# Reading a minibinder interface on Q9VHN3

An arginine projects from a helix near the C-terminus of the target, the protein with UniProt accession Q9VHN3. Its long side chain ends in a flat, positively charged group, and it shares the site with loops and short strands rich in tyrosine.

Target sequence: MDPDDDLVLENEAEEIERLQLPEELKKPIDPEEEDERVARIEFNCSGCEMHEMVHYFGRKPPFALGVIYPEDNYVMRDPFQPPPPRWQSKPEYYIAMGTKCSICSKTVCKDPGCSFYYTASFCLPCGKEELKNWPPEAQARIRKQMSVSQGRQT

Starting minibinder: DWSETVIVIIVGDDPEELEEALEEIVEEAERLGIEIILQSGDGRIIVLVRNLWERDAERIAELAEELAEELGVEVVVEIVEGLSDDEAMTLAWELLMELEEE

Every structure and binding outcome described here is predicted by computer, not measured. Each variant is made from, and compared with, the reference: the best design so far. The first reference is the starting minibinder, which has no reliable placement on the target. All mutations are in the binder.

## 1. Arg59Lys and Asp86Leu

What happens with Arg59Lys in the second helix and Asp86Leu in the third? Predicted binding is about the same.

Binder Leu86 rests against target Pro79, Phe80 and Ile95, a nonpolar patch chemically better matched to leucine than to aspartate. Binder Lys59 finds no lasting partner. A plausible hydrophobic contact is evidently not enough here, and neither mutation is kept.

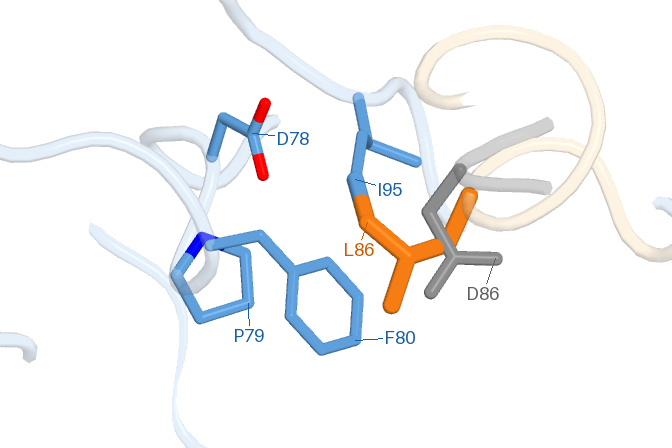
Asp86Leu near target Asp78, Pro79, Phe80 and Ile95 (blue), with the old side chain gray, the new one orange and the earlier binder overlaid on the new pose. Only one of the repeated predictions is pictured each time, with dashes for its possible hydrogen bonds; the description keeps to bonds found in a majority of the models.

## 2. Gly33Leu, Glu35Tyr and Ile36Tyr

How does the binder respond to Gly33Leu and Glu35Tyr in a loop, plus Ile36Tyr in the second strand? The combination is predicted to impair binding.

All three side chains grow, and the loop loses a flexible glycine and a negative charge. Neither design can be placed reliably, so contacts cannot explain the difference. The starting design remains the reference.

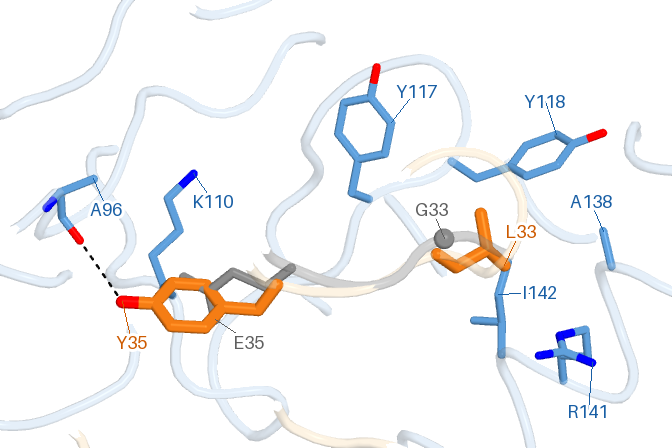
Gly33Leu and Glu35Tyr near target Lys110, Tyr117, Tyr118 and Arg141, with the earlier binder overlaid on the new pose.

## 3. Gln39Arg, Asp85Glu and Thr90Arg

What follows from Gln39Arg in the second strand, with Asp85Glu and Thr90Arg in the third helix? Predicted binding is far stronger, and the binder now takes a well-defined position.

Binder Arg39 hydrogen-bonds to the backbone of target Leu65 and lies against Val67 and Pro91. Binder Glu85 hydrogen-bonds to target Tyr69 and Tyr94, also leaning on Tyr69. Binder Arg90 forms a salt bridge with target Asp78 and rests on Tyr93.

Arginine suits such mixed surfaces because its stem can cover nonpolar groups while its tip reaches an oxygen. The credit cannot be divided among the mutations, and all three enter the new reference.

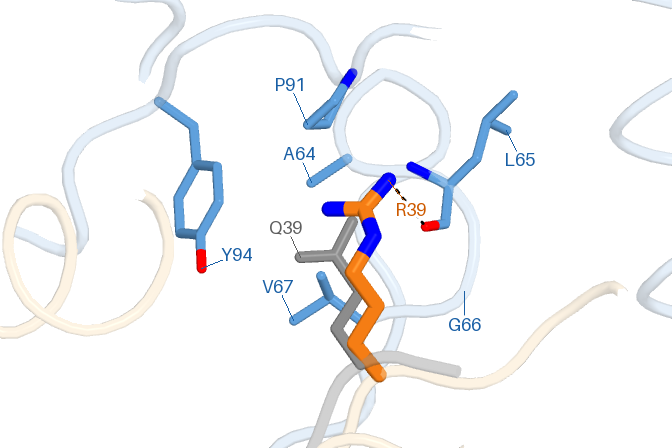
Gln39Arg with target Leu65, Gly66, Val67 and Pro91.

## 4. Trp2Ile, Glu85Phe and Trp93Ser

What if Trp2Ile near the N-terminus accompanies Glu85Phe and Trp93Ser in the third helix? This set is predicted to impair binding severely.

In the reference, binder Trp2 touches target Gln145, and binder Trp93 covers target Ser89, Lys90 and Pro91. Both replacements are smaller, while phenylalanine cannot make the hydrogen bonds of binder Glu85. Any of these changes might explain why the variant has no dependable pose. None is kept.

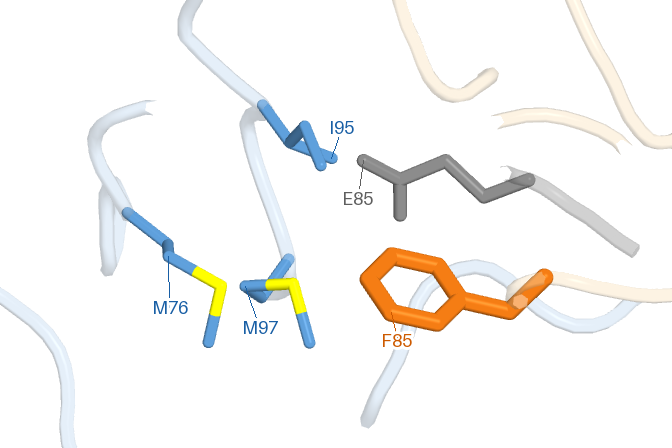
Glu85Phe near target Met76, Ile95 and Met97, with the earlier binder superimposed on the new pose.

## 5. Met89Ile

What does Met89Ile, in the third helix, do alone? It makes predicted binding much weaker.

Binder Met89 only grazes target Tyr94, so its contacts hardly explain the loss of a defined pose. Isoleucine branches next to the backbone and may fit this helix less comfortably than flexible methionine. The reference keeps Met89.

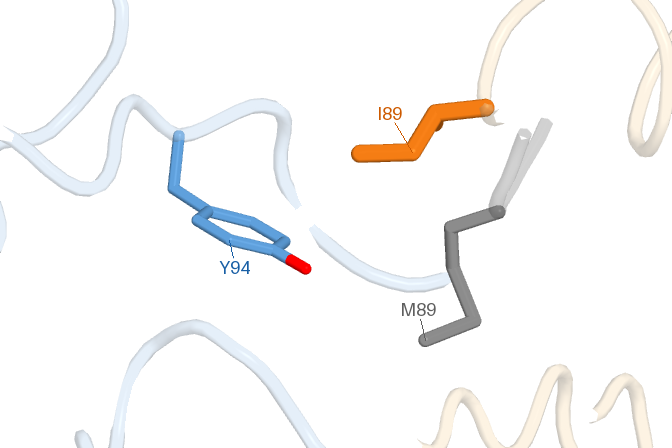
Met89Ile beside target Tyr94.

## 6. Ile34Gln, Ser40Tyr and Glu85Tyr

How do Ile34Gln in the loop, Ser40Tyr in the second strand and Glu85Tyr in the third helix fare together? Predicted binding is far weaker, and the reference stands.

Beforehand, binder Ile34 brushes target Tyr117 and Arg141, and binder Ser40 shares a backbone hydrogen bond with target Gly66. Afterward, the placement is uncertain. A bulky ring may be a poor substitute for binder Glu85 beside target Tyr69 and Tyr94, though the other mutations could also be responsible.

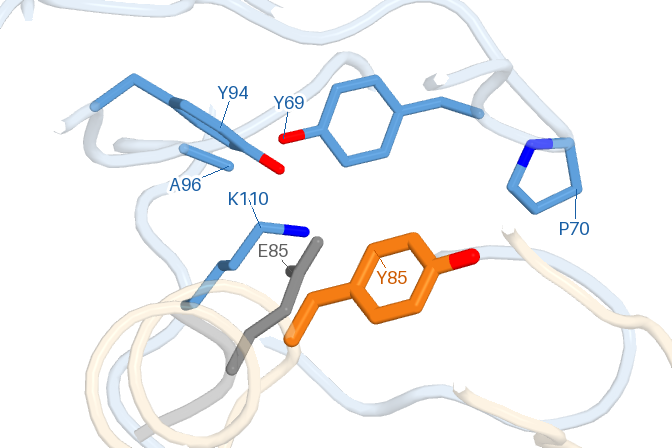
Glu85Tyr with target Tyr69, Pro70, Tyr94, Ala96 and Lys110.

## 7. Glu35Gly

What is the effect of Glu35Gly in the loop before the second strand? This single mutation is predicted to impair binding greatly.

Binder Glu35 forms a salt bridge with target Lys110 and lies against Pro70 and Tyr117. Glycine offers neither charge nor a side chain to pack, and it makes the backbone more flexible. Any of these effects could account for the unsettled pose. Glu35 stays.

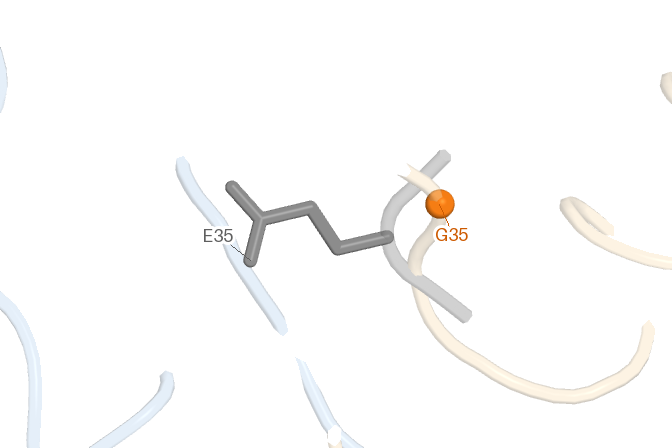
Glu35Gly, with the earlier binder overlaid on the new pose.

## 8. Glu35Met and Glu85Asp

What comes of pairing Glu35Met in that loop with Glu85Asp in the third helix? Predicted binding is essentially unchanged, although the binder sits differently.

Binder Met35 makes a backbone hydrogen bond with target Ile68 instead of the glutamate's salt bridge. The shorter binder Asp85 has no consistent contact. The altered pose may compensate for what the glutamates supply, so this says little about replacing them in the original pose. The reference is retained.

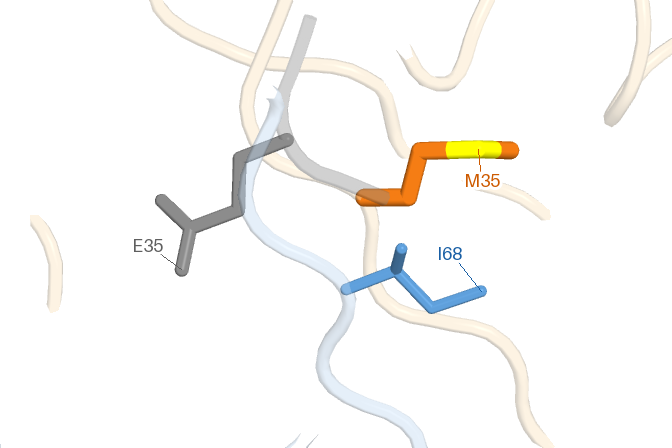
Glu35Met beside target Ile68, with the earlier binder superimposed on the new pose.

## 9. Leu38Ile, Ser40Lys and Asp86Gln

What happens when Leu38Ile and Ser40Lys in the second strand join Asp86Gln in the third helix? Together they are predicted to improve binding greatly, giving a new reference.

Binder positions 38 and 40 keep their backbone hydrogen bonds to target Ile68 and Gly66, respectively. Binder Lys40 now also lies against target Ile68. Where binder Asp86 only skims target Tyr94, Gln86 rests on target Ile95. Longer side chains plausibly cover these nonpolar residues better, though no mutation is tested alone.

Elsewhere, the backbone of binder Asn51 gains a hydrogen bond to target Arg141, while binder Glu85 loses its bond to target Tyr94 and binder Trp2 leaves target Gln145.

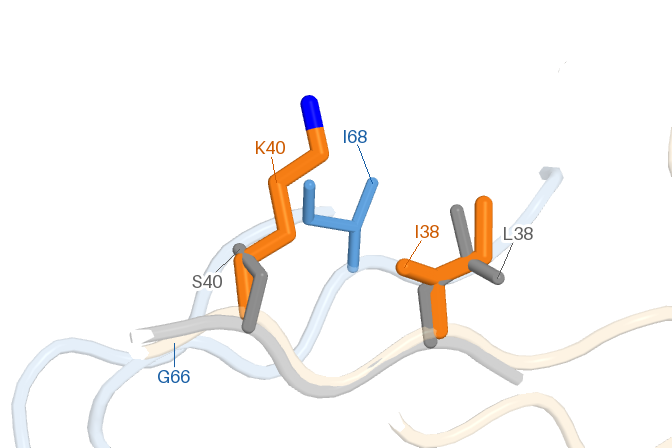
Leu38Ile and Ser40Lys alongside target Gly66 and Ile68.

## 10. Glu85His

How does Glu85His behave by itself in the third helix? Predicted binding becomes much weaker, and the mutation is dropped.

Binder Glu85 both touches and hydrogen-bonds to target Tyr69, whereas the histidine variant cannot be positioned with confidence. Histidine can form hydrogen bonds too, so this pose probably depends on glutamate's particular reach, shape or charge.

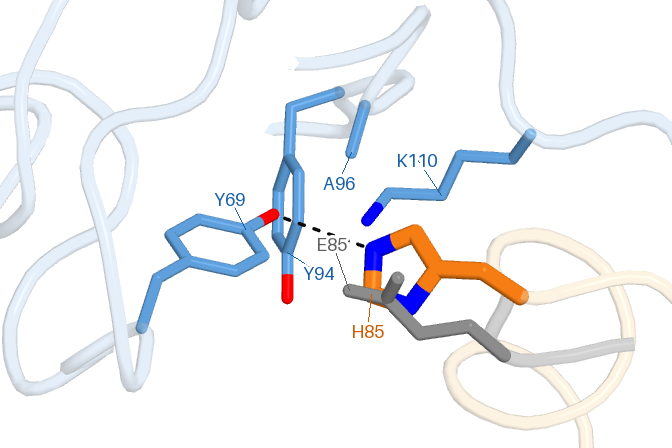
Glu85His with target Tyr69, Tyr94, Ala96 and Lys110.

## 11. Ile34Phe, Glu35Ile and Trp53Asp

What do the loop mutations Ile34Phe, Glu35Ile and Trp53Asp produce? They are predicted to impair binding sharply, so the reference holds.

No trustworthy pose remains. In the reference, binder Trp53 hydrogen-bonds to the backbone of target Glu137 and covers Ala140, Arg141 and Lys144, while binder Ile34 makes only glancing contact. Losing the salt bridge from binder Glu35 to target Lys110 is a plausible cause, given variant 7, but it is not isolated here.

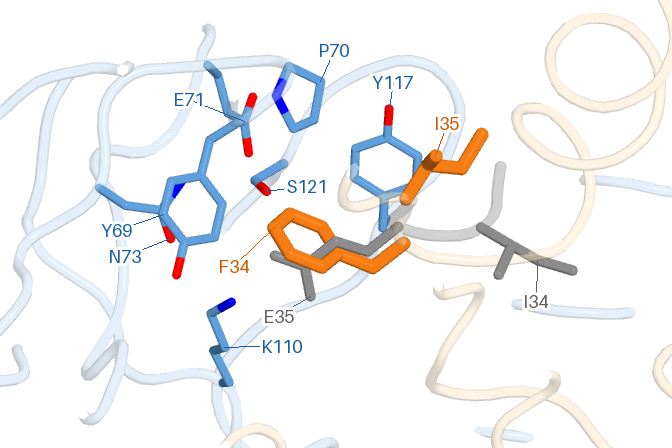
Ile34Phe and Glu35Ile near target Tyr69, Pro70, Lys110 and Tyr117, with the earlier binder overlaid on the new pose.

## 12. Ile34Val, Asn51Tyr and Arg90Tyr

Where do Ile34Val in the loop, Asn51Tyr in the third strand and Arg90Tyr in the third helix lead? Predicted binding stays roughly level.

Binder Val34 touches the target as lightly as isoleucine does. Binder Tyr51 keeps the backbone bond to target Arg141 and adds packing against Tyr117 and Gln145. Binder Tyr90 still rests on target Tyr93 and adds a hydrogen bond to the backbone of Tyr94. The extra contacts bring no clear predicted gain, and the mutations are not carried forward.

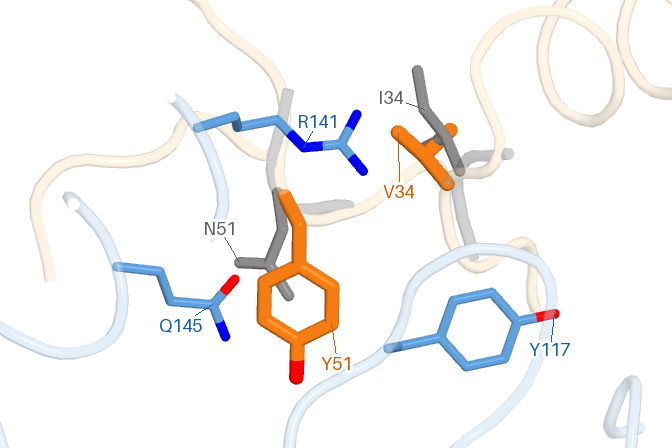
Asn51Tyr and Ile34Val with target Tyr117, Arg141 and Gln145.

## 13. Ile36Phe, Asn51Gln and Trp53Asp

What if the strand mutations Ile36Phe and Asn51Gln accompany Trp53Asp in a loop? There is little change in predicted binding, and the reference stays.

Binder Asp53 gives up the tryptophan's contacts with the target helix. Meanwhile, binder Phe36 meets target Pro70 more fully than isoleucine does, binder Gln51 hydrogen-bonds to target Gln145 instead of Arg141, and binder Asp1 gains a salt bridge with target Lys144. These gains may offset the loss. At least in this combination, binder Trp53 is dispensable.

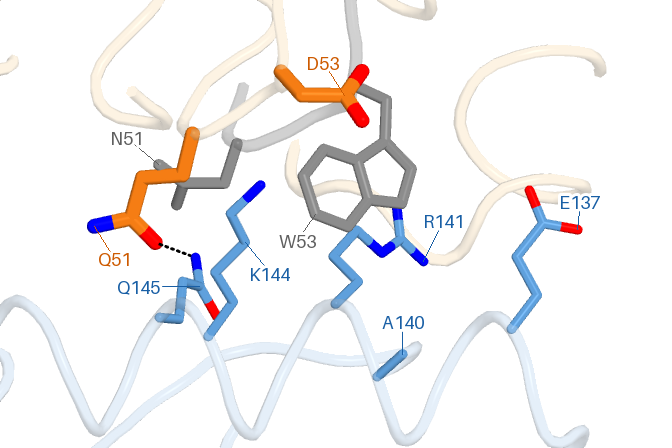
Trp53Asp and Asn51Gln with target Glu137, Ala140, Arg141, Lys144 and Gln145.

## 14. Trp2Pro, Ile34Tyr and Gly41Ile

How does the binder fare with Trp2Pro near the N-terminus, Ile34Tyr in the loop and Gly41Ile in the second strand? Predicted binding is stronger, and all three are kept.

Binder Trp2 has no persistent contact in the reference, but Pro2 nestles against target Arg141, Lys144 and Gln145. Binder Tyr34 replaces a light touch with packing and a hydrogen bond to target Arg141. Binder Ile41 just reaches target Leu65 and Pro91, where glycine has no regular partner.

Binder Asp1 also gains a salt bridge with target Lys144, although some contacts disappear, including that of binder Lys40 with target Ile68. Closer engagement of the target helix may explain the combined gain.

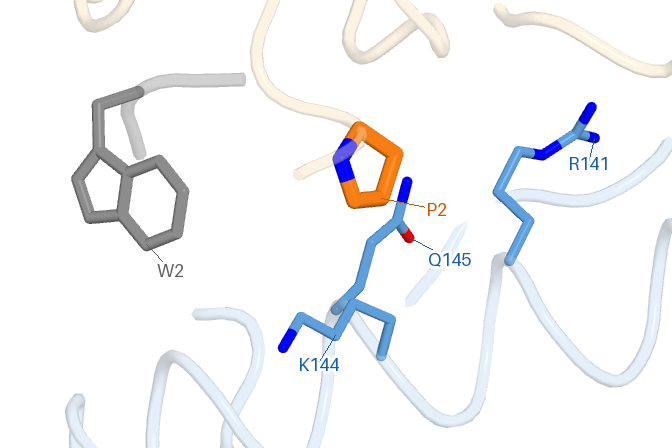
Trp2Pro near target Arg141, Lys144 and Gln145, with the earlier binder superimposed on the new pose.

## What the target asks of a binder

Variant 14 is the best design overall, combining the mutations of variants 3, 9 and 14. Its interface is confidently modelled, and its predicted binding is far stronger than that of the start.

Final sequence: DPSETVIVIIVGDDPEELEEALEEIVEEAERLGYEIIIRKIDGRIIVLVRNLWERDAERIAELAEELAEELGVEVVVEIVEGLSEQEAMRLAWELLMELEEE

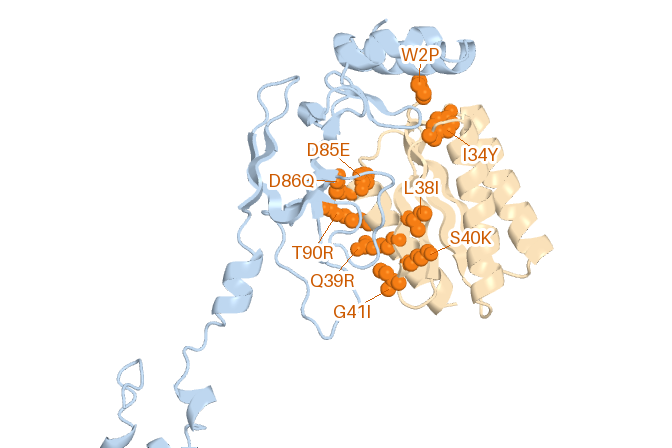
The final complex, with the target pale blue, the binder pale orange and side chains that differ from the start as orange spheres.

The predictions favor a binder strand whose backbone, at positions 38 and 40, pairs with target Ile68 and Gly66, with binder Arg39 reaching the backbone of target Leu65. In this pose they favor glutamate at binder position 35, facing target Lys110, and at binder position 85, facing target Tyr69. Single mutations support both glutamates, as well as methionine at binder position 89.

The other preferences come from grouped changes. In the third helix, the favored design uses long or broad side chains: binder Gln86 on target Ile95, binder Arg90 by target Asp78 and Tyr93, and binder Trp93 over target Lys90 and Pro91. Around target Arg141, it uses a compact proline at binder position 2 and a hydrogen-bonding tyrosine at 34. Binder positions 51, 53 and 90 accept alternatives in some combinations.

The predictions argue against ring side chains at binder position 85, glycine at 35 and isoleucine at 89.